# Shaping a nanobody against a DUF3052 protein

Our target is a DUF3052 domain-containing protein from Actinomycetes, possibly a single domain of a longer chain.

Target sequence: MSATAGQAQSERSLAERLGFKASQVVQEIGYDDDCDEELRRSIEAVIGGELVDEDYEDVVDVVVLWWRDEDGDLVDGLVEARTSLADGGHIWLLTPKVGREGHVEPSDIGESAPTAGLSQTSSMSAAQDWSGTRLVAPKVRR

Starting nanobody, 113 residues: DVQLVESGGGLVQPGGSLRLSCAASESLRGISRLAWYRQGPGEQRELVAVIISRSIINYADSVKGRFTISRDNAKNMVYLLMSNLRPEDTAVYYCNRIRGGPWGQGTQVTVSS

Structure prediction before any mutation:
């Protein structure tokens, strides 16, 4: 059996493919029982610690935001996700894939992100049932 | 496994206020998405207010500006502060996760002159 792109891709953890690094502080917002536990454990293994929750009040390097269509206005979720984000940090917006309950259309993400002051830098399959969209806050000059 | 128990209902006159409480049997930190629902006489259960995390809050149009949802994770409590109550707010009120779970017995709110 030859190593195909899919098989080579399976040799890296989910979190490594999403760019998580050791010692990052990663905040999780929107956790519920529909979230992908394998992805969560992969992230914790790479960063070497637990995800912090919404009660964490210090600066974070990355925010993982689990968002479903029924959760309301995505702009509000993104604004909350930005609140503790460090300069140079980013948000991984995780949304259910097409055909899954709570699916979020890519066009809705494309409209909401700029309204929240964010730019999309990439998107990919983050887990079996979850799409990931990477969002950054550009530097603001007055 | 988390049991959510509603309390604080009662009889109140139109224009009055009432605060409902929802006590969790375990820590709310692992339960980001919580909501209040209500079911009026002969009606289907409807969503009233949603709280996700600390500050992501949504209300049904019929209660906007009159109801306030909040949570206190340290006390394992979710609250619904209802003000300027109307007869149409008469219902059994329930607290649950957004995609459900076992329903509690609820707490009756009756708004009548």
């Amino acid at each position: 059996m030859s190593a195909t792109a899919g098989q080579a891709q399976s040799e890296r953890s989910l979190a490594e493919r999403l760019g998580f690094k050791a010692s990052q502080v990663v905040q999780e917002i929107g956790y519920d029982d529909d979230c992908d536990e394998e992805l969560r454990r992969s992230i914790e293994a790479v960063i070497g610690g637990e995800l912090v929750d919404e009660d964490y009040e210090d600066v974070v390097d990355v925010v993982v935001l689990w968002w479903r269509d029924e959760d309301g206005d995505l702009v509000d979720g993104l604004v909350e996700a930005r609140t503790s984000l460090a300069d140079g940090g980013h948000i991984w917006l995780l949304t259910p894939k097409v055909g899954r309950e709570g699916h979020v259309e890519p066009s809705d993400i494309g409209e909401s992100a700029p309204t929240a002051g964010l730019s999309q830098t990439s998107s990919m399959s983050a887990a079996q049932d979850w799409s990931g969209t990477r969002l950054v806050a550009p530097k603001v000059r007055r | 496994d988390v049991q959510l128990v509603e309390s604080g209902g009662g009889l109140v006159q139109p224009g009055g206020s009432l605060r409902l409480s929802c006590a969790a049997s375990e820590s709310l930190r692992g339960i980001s998405r919580l909501a209040w629902y209500r079911q009026g006489p002969g009606e289907q259960r409807e969503l009233v207010a949603v709280i996700i995390s600390r500050s992501i809050i949504n209300y049904a149009d019929s209660v906007k500006g009159r109801f306030t949802i909040s949570r206190d994770n340290a006390k394992n409590m979710v609250y619904l502060l209802m003000s300027n109550l109307r007869p149409e707010d008469t219902a059994v009120y329930y607290c649950n996760r957004i995609r459900g779970g076992p329903w509690g017995q609820g707490t009756q709110v009756t708004v009548s002159s």

The site is strongly acidic. Target loops supply D32, D33, D34, E54, D55 and E101, and helices add E70, D71 and E80. Among these carboxylates lie Y31, W67 and a positive charge, R68.

Every structure and outcome we discuss is computed, and none is measured. Each trial makes one or more substitutions in the parent, our best design so far. Residues are numbered sequentially along each chain, without an antibody numbering scheme.

## S53→Y/R54→S/I56→S

We begin in CDR2 with S53→Y/R54→S/I56→S, a much poorer predicted binder. In the parent, S53 hydrogen-bonds to target E80, R54 pairs with target E57, and I56 rests against target W67, G77 and E80. The variant has no reliable modelled placement, and we cannot yet divide the blame.

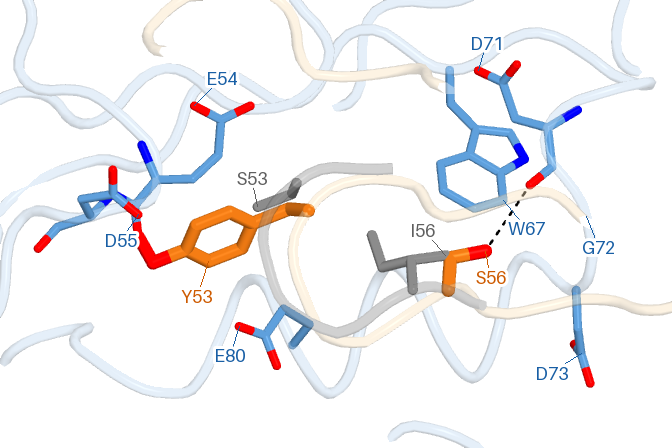
S53→Y and I56→S near target E54, W67, D71 and E80, with old side chains gray, new ones orange and target residues blue. Dashes in these pictures mark polar contacts in a single prediction; the discussion ignores those that don't recur across predictions.

## I56→S

Alone, I56→S also gives a much poorer predicted binder, again without a trustworthy pose. Serine is small and polar, so it probably cannot replace the nonpolar surface that isoleucine lays against target W67 and G77. This substitution could be enough to explain the previous trial.

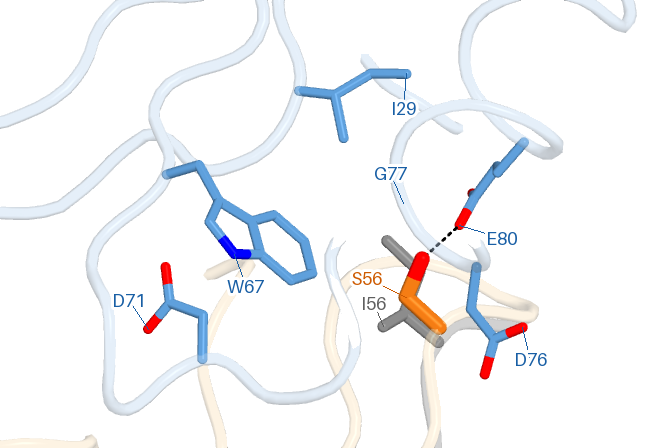
I56→S near target W67, G77 and E80.

## I52→L

With I52→L, the nanobody is a much poorer predicted binder. Isoleucine leans on target D71, and leucine extends that contact to W67. Next door, however, binder S53 loses its hydrogen bond to target E80, and binder R54 stops resting on target E54. Moving the side chain's branch point outward may disturb how CDR2 sits.

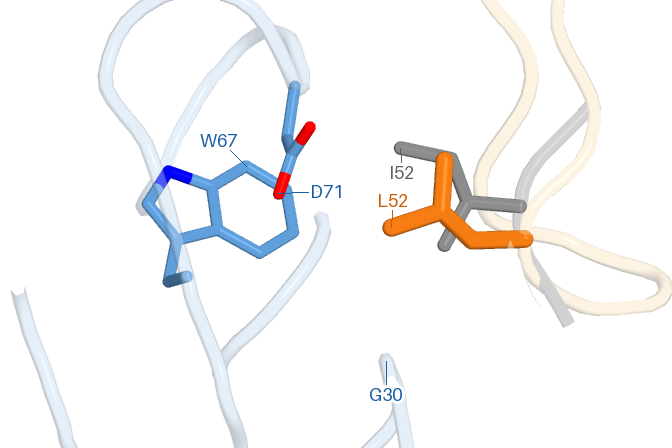
I52→L near target W67 and D71.

## I52→V

I52→V makes a better predicted binder and becomes the parent. Valine keeps the contact with target D71, while binder I98 in CDR3 gains one with target E70. Valine branches near the backbone, as isoleucine does, but is one carbon smaller, which may let the surfaces settle together.

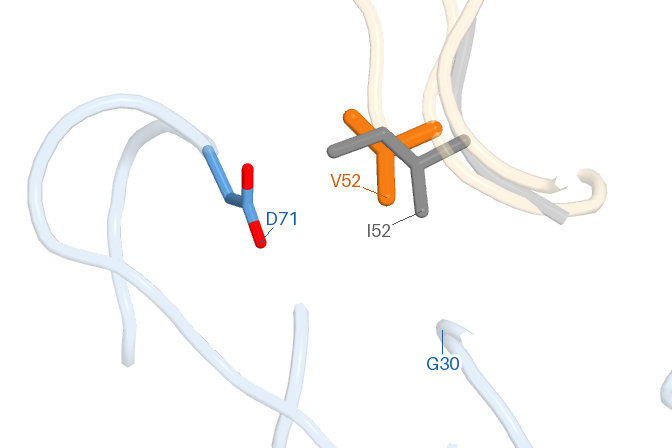
I52→V near target G30 and D71.

## I98→Y

Turning to CDR3, I98→Y yields a much poorer predicted binder. Tyrosine lies against target E70 just as isoleucine does, but salt bridges vanish between binder R29 and target D53, and between binder R97 and target D33. The larger ring may nudge the nanobody out of register.

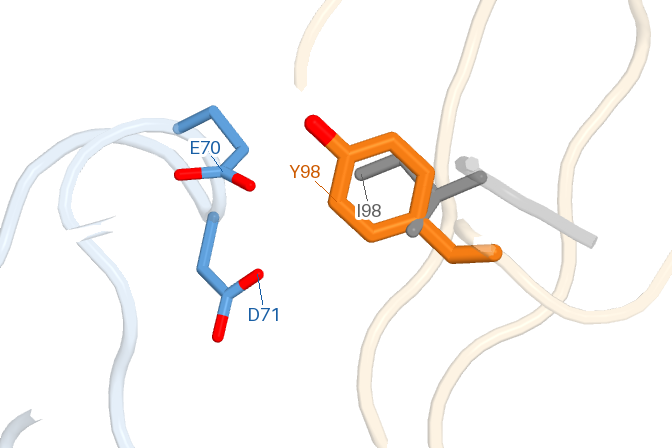
I98→Y near target E70 and D71.

## S32→R/I98→R/R99→K

The combination S32→R/I98→R/R99→K is a much poorer predicted binder. Binder S32, in CDR1, nestles against target G30 and Y31. Arginine there reaches target D32, E70 and D71, close to the like charge of R68, while binder R33 loses its bridges to target D32 and D34. The neighboring arginines may be competing.

In CDR3, R98 pairs with target D33, and K99 keeps the bridge to target E70 but drops those to D34 and E101. No substitution is isolated here.

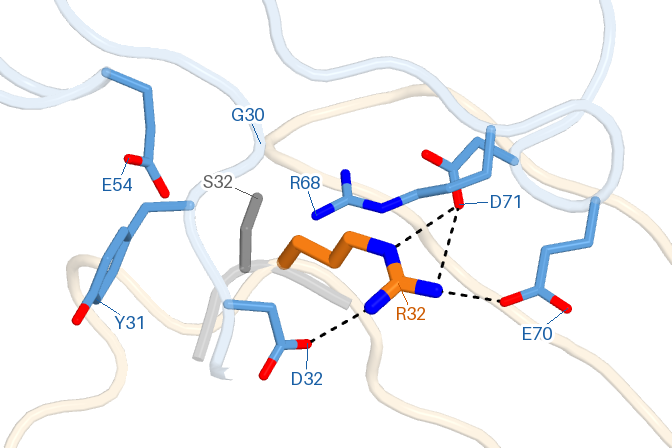
S32→R near target Y31, D32, R68, E70 and D71.

## S55→R/I56→V/I98→R

S55→R/I56→V/I98→R produces a much poorer predicted binder. Position 55 trades hydrogen bonds to target E80 for a salt bridge, and V56 retains contact with target W67. R98 leaves target E70 and only grazes D32. Binder R29 and R33 also lose bridges to target D53 and D34, respectively, though we cannot say which substitution is responsible.

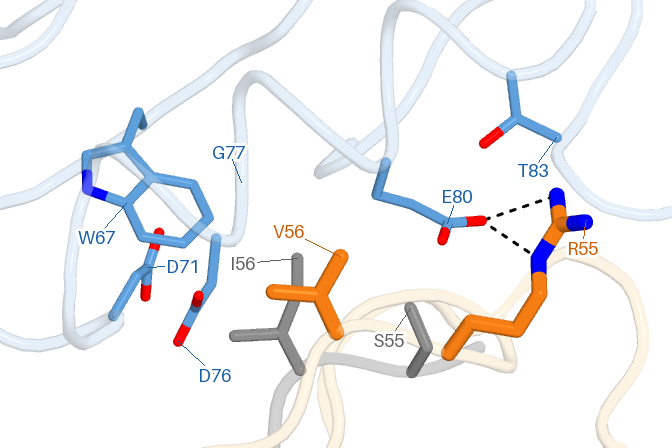
S55→R and I56→V near target W67, D76 and E80.

## R54→P

After R54→P we have a much poorer predicted binder, with no dependable placement on the target. The parent's arginine lies along target E54. Proline removes the charge and the backbone NH and restricts the loop's shape, any of which could matter.

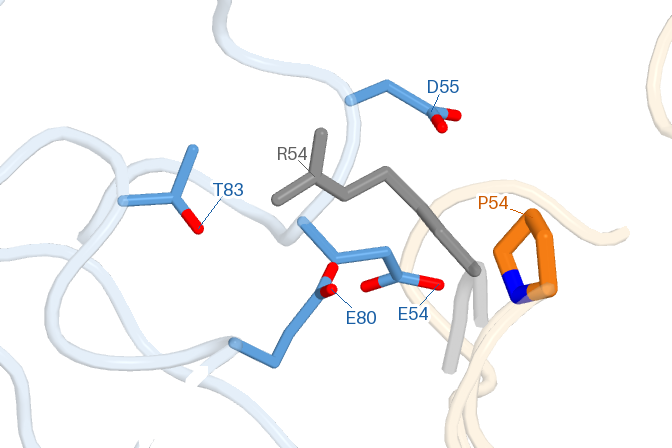
R54→P near target E54, D55 and E80.

## S55→R

By itself, S55→R is a poorer predicted binder. Serine hydrogen-bonds to target E80 through both side chain and backbone, whereas arginine forms a salt bridge. Binder S53 also loses its bond to E80, and binder R54 and I98 lose contact with target E54 and E70. A long side chain seems to disrupt a close fit, even when its charge is complementary.

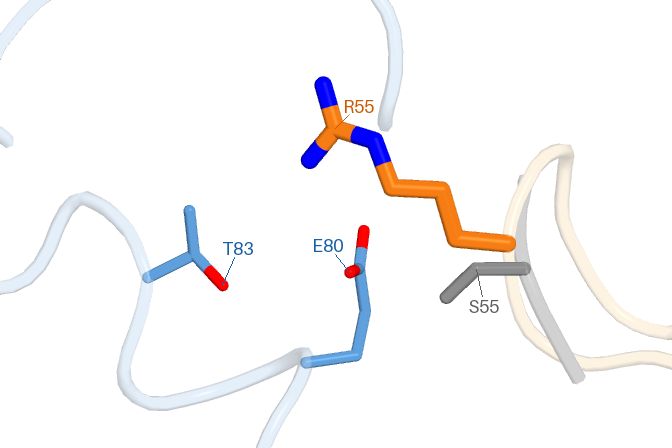
S55→R near target E80 and T83.

## G101→V

G101→V in CDR3 leaves us with a poorer predicted binder. Neither glycine nor valine touches the target consistently, so direct contacts do not explain this. Backbone hydrogen bonds from binder S32 to target Y31 and from binder S55 to target E80 disappear. Perhaps the loop needs glycine's flexibility.

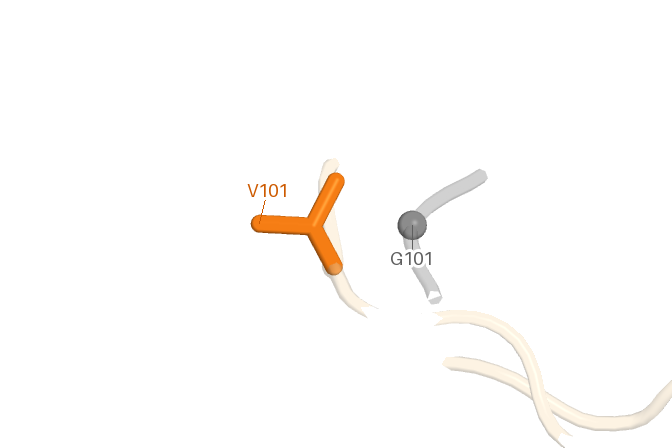
G101→V, with no target residue close enough to draw.

## S32→R/S53→A/I98→R

With S32→R/S53→A/I98→R, the design is a much poorer predicted binder. Alanine cannot make serine's hydrogen bond to target E80, and binder R98 pairs with target D33. Binder R32 again reaches target D32, E70 and D71, and binder R33 again loses target D32 and D34. The repetition supports competition between the arginines without proving it.

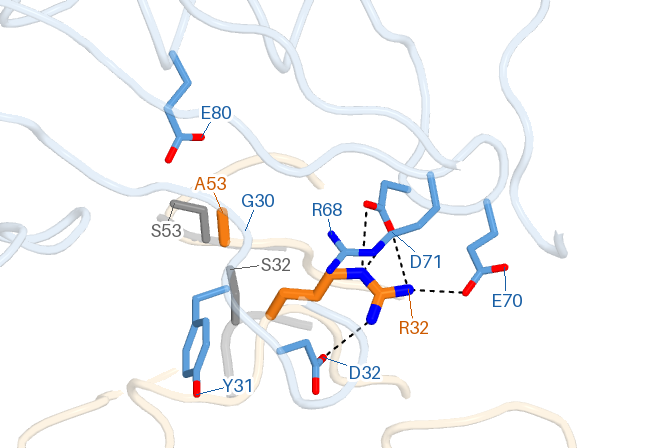
S32→R and S53→A near target D32, R68, E70, D71 and E80.

## V52→Y

V52→Y gives a much poorer predicted binder. Where valine contacts only target D71, tyrosine also reaches I29, G30, L65 and W67 and hydrogen-bonds to the W66 backbone. Yet binder N73 loses its bond to target D55, and binder I98 leaves target E70. As with leucine, reaching deeper appears to cost contacts elsewhere.

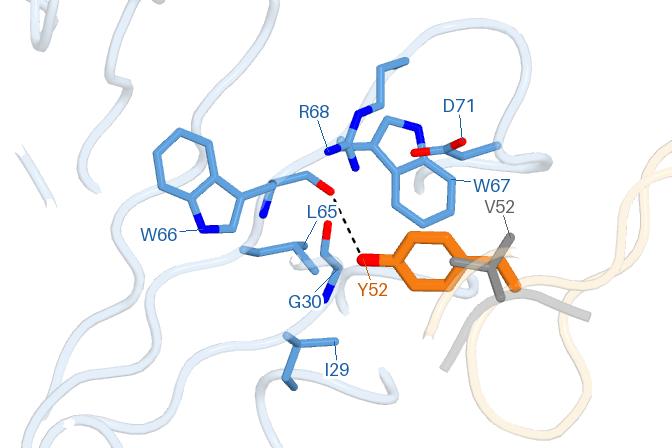
V52→Y near target I29, L65, W66, W67 and D71.

## G30→I

In CDR1, G30→I is neither a better nor a poorer predicted binder to any clear degree, and the parent stays. Glycine brushes target Y31, while isoleucine sits against it. Binder R71 gains a salt bridge to target E54, but binder S32 loses its snug fit against target G30 and Y31. The gains and losses plausibly cancel.

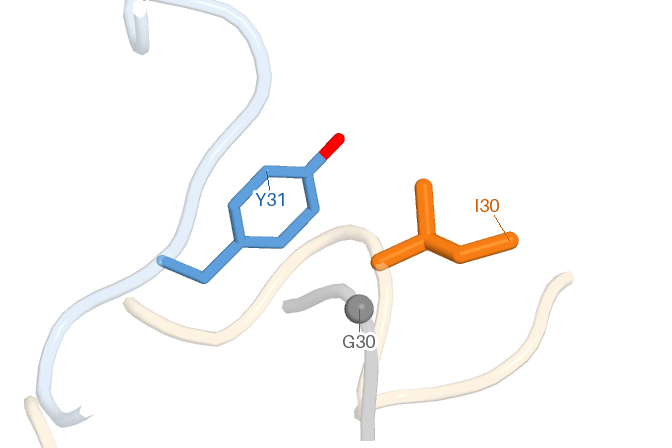
G30→I near target Y31.

## I57→T/I98→R/R99→K

I57→T/I98→R/R99→K is a better predicted binder and becomes the parent. The nanobody sits differently now, and R98 takes over much of the old R99's role. It bridges to target D34 and E70 and hydrogen-bonds to the E101 backbone, despite nearby target R68. Its own backbone bonds to target D32 and D33.

K99 lies along target D33 and D34, with a backbone bond to D33. T57 merely skims target D71, which I57 does not steadily reach.

We have seen the same CDR3 pair alongside S32→R, in a much poorer predicted binder. Context evidently matters, and no single substitution can take the credit.

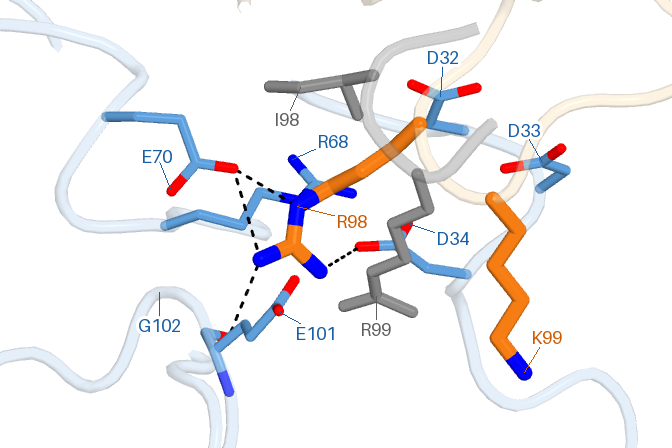
I98→R and R99→K near target D32, D33, D34, E70 and E101, with the old binder laid onto the new pose.

## R33→F/I56→S/N58→K

R33→F/I56→S/N58→K results in a much poorer predicted binder, with an altered orientation. Phenylalanine touches target E70 but cannot reproduce arginine's bridges to target D32, E70 and D71. S56 gives up target W67 for a bond to the D71 backbone. K58 hardly reaches target E70, whose backbone asparagine hydrogen-bonds in the parent. Since I56→S is damaging alone in the starting design, the cost of the others remains uncertain.

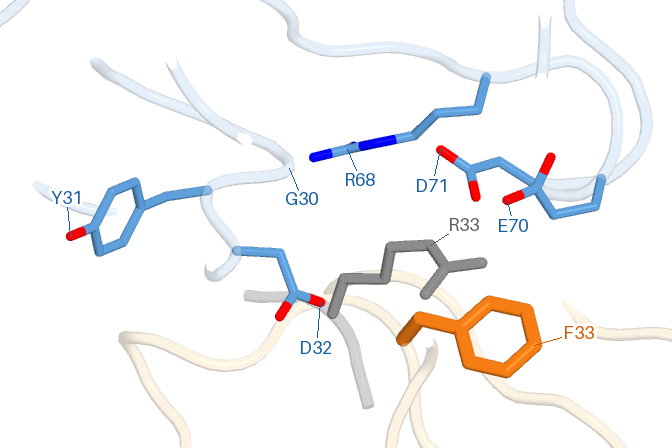
R33→F near target D32, R68, E70 and D71.

## What this target wants

Our best design carries I52→V/I57→T/I98→R/R99→K. It is a much better predicted binder than the start, with a confidently modelled interface.

Final sequence: DVQLVESGGGLVQPGGSLRLSCAASESLRGISRLAWYRQGPGEQRELVAVIVSRSITNYADSVKGRFTISRDNAKNMVYLLMSNLRPEDTAVYYCNRRKGGPWGQGTQVTVSS

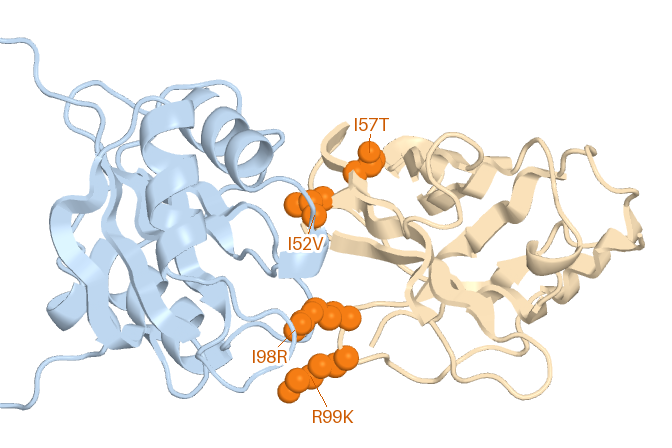
The final complex, with the target pale blue, the binder pale orange and side chains that differ from the start as orange spheres.

The predictions favor carefully placed positive charge. Binder R33 engages target D32, E70 and D71, R97 pairs with target D32, and R98 with target D34 and E70, while the CDR3 backbone holds target D33. Binder R29 and R54 add bridges to target D53 and D55.

They also favor a compact fit: valine at binder position 52 against target D71, a branched nonpolar side chain at 56 against target W67, and small serines at 32, 53 and 55, near target Y31 or E80.

They argue against leucine or tyrosine at binder position 52, proline at 54, arginine at 55, serine at 56, tyrosine at 98 and valine at 101. Arginine at 32 is suspect, though never tried alone. On this acidic surface, a new contact is expected to help only if the surrounding network can accommodate it.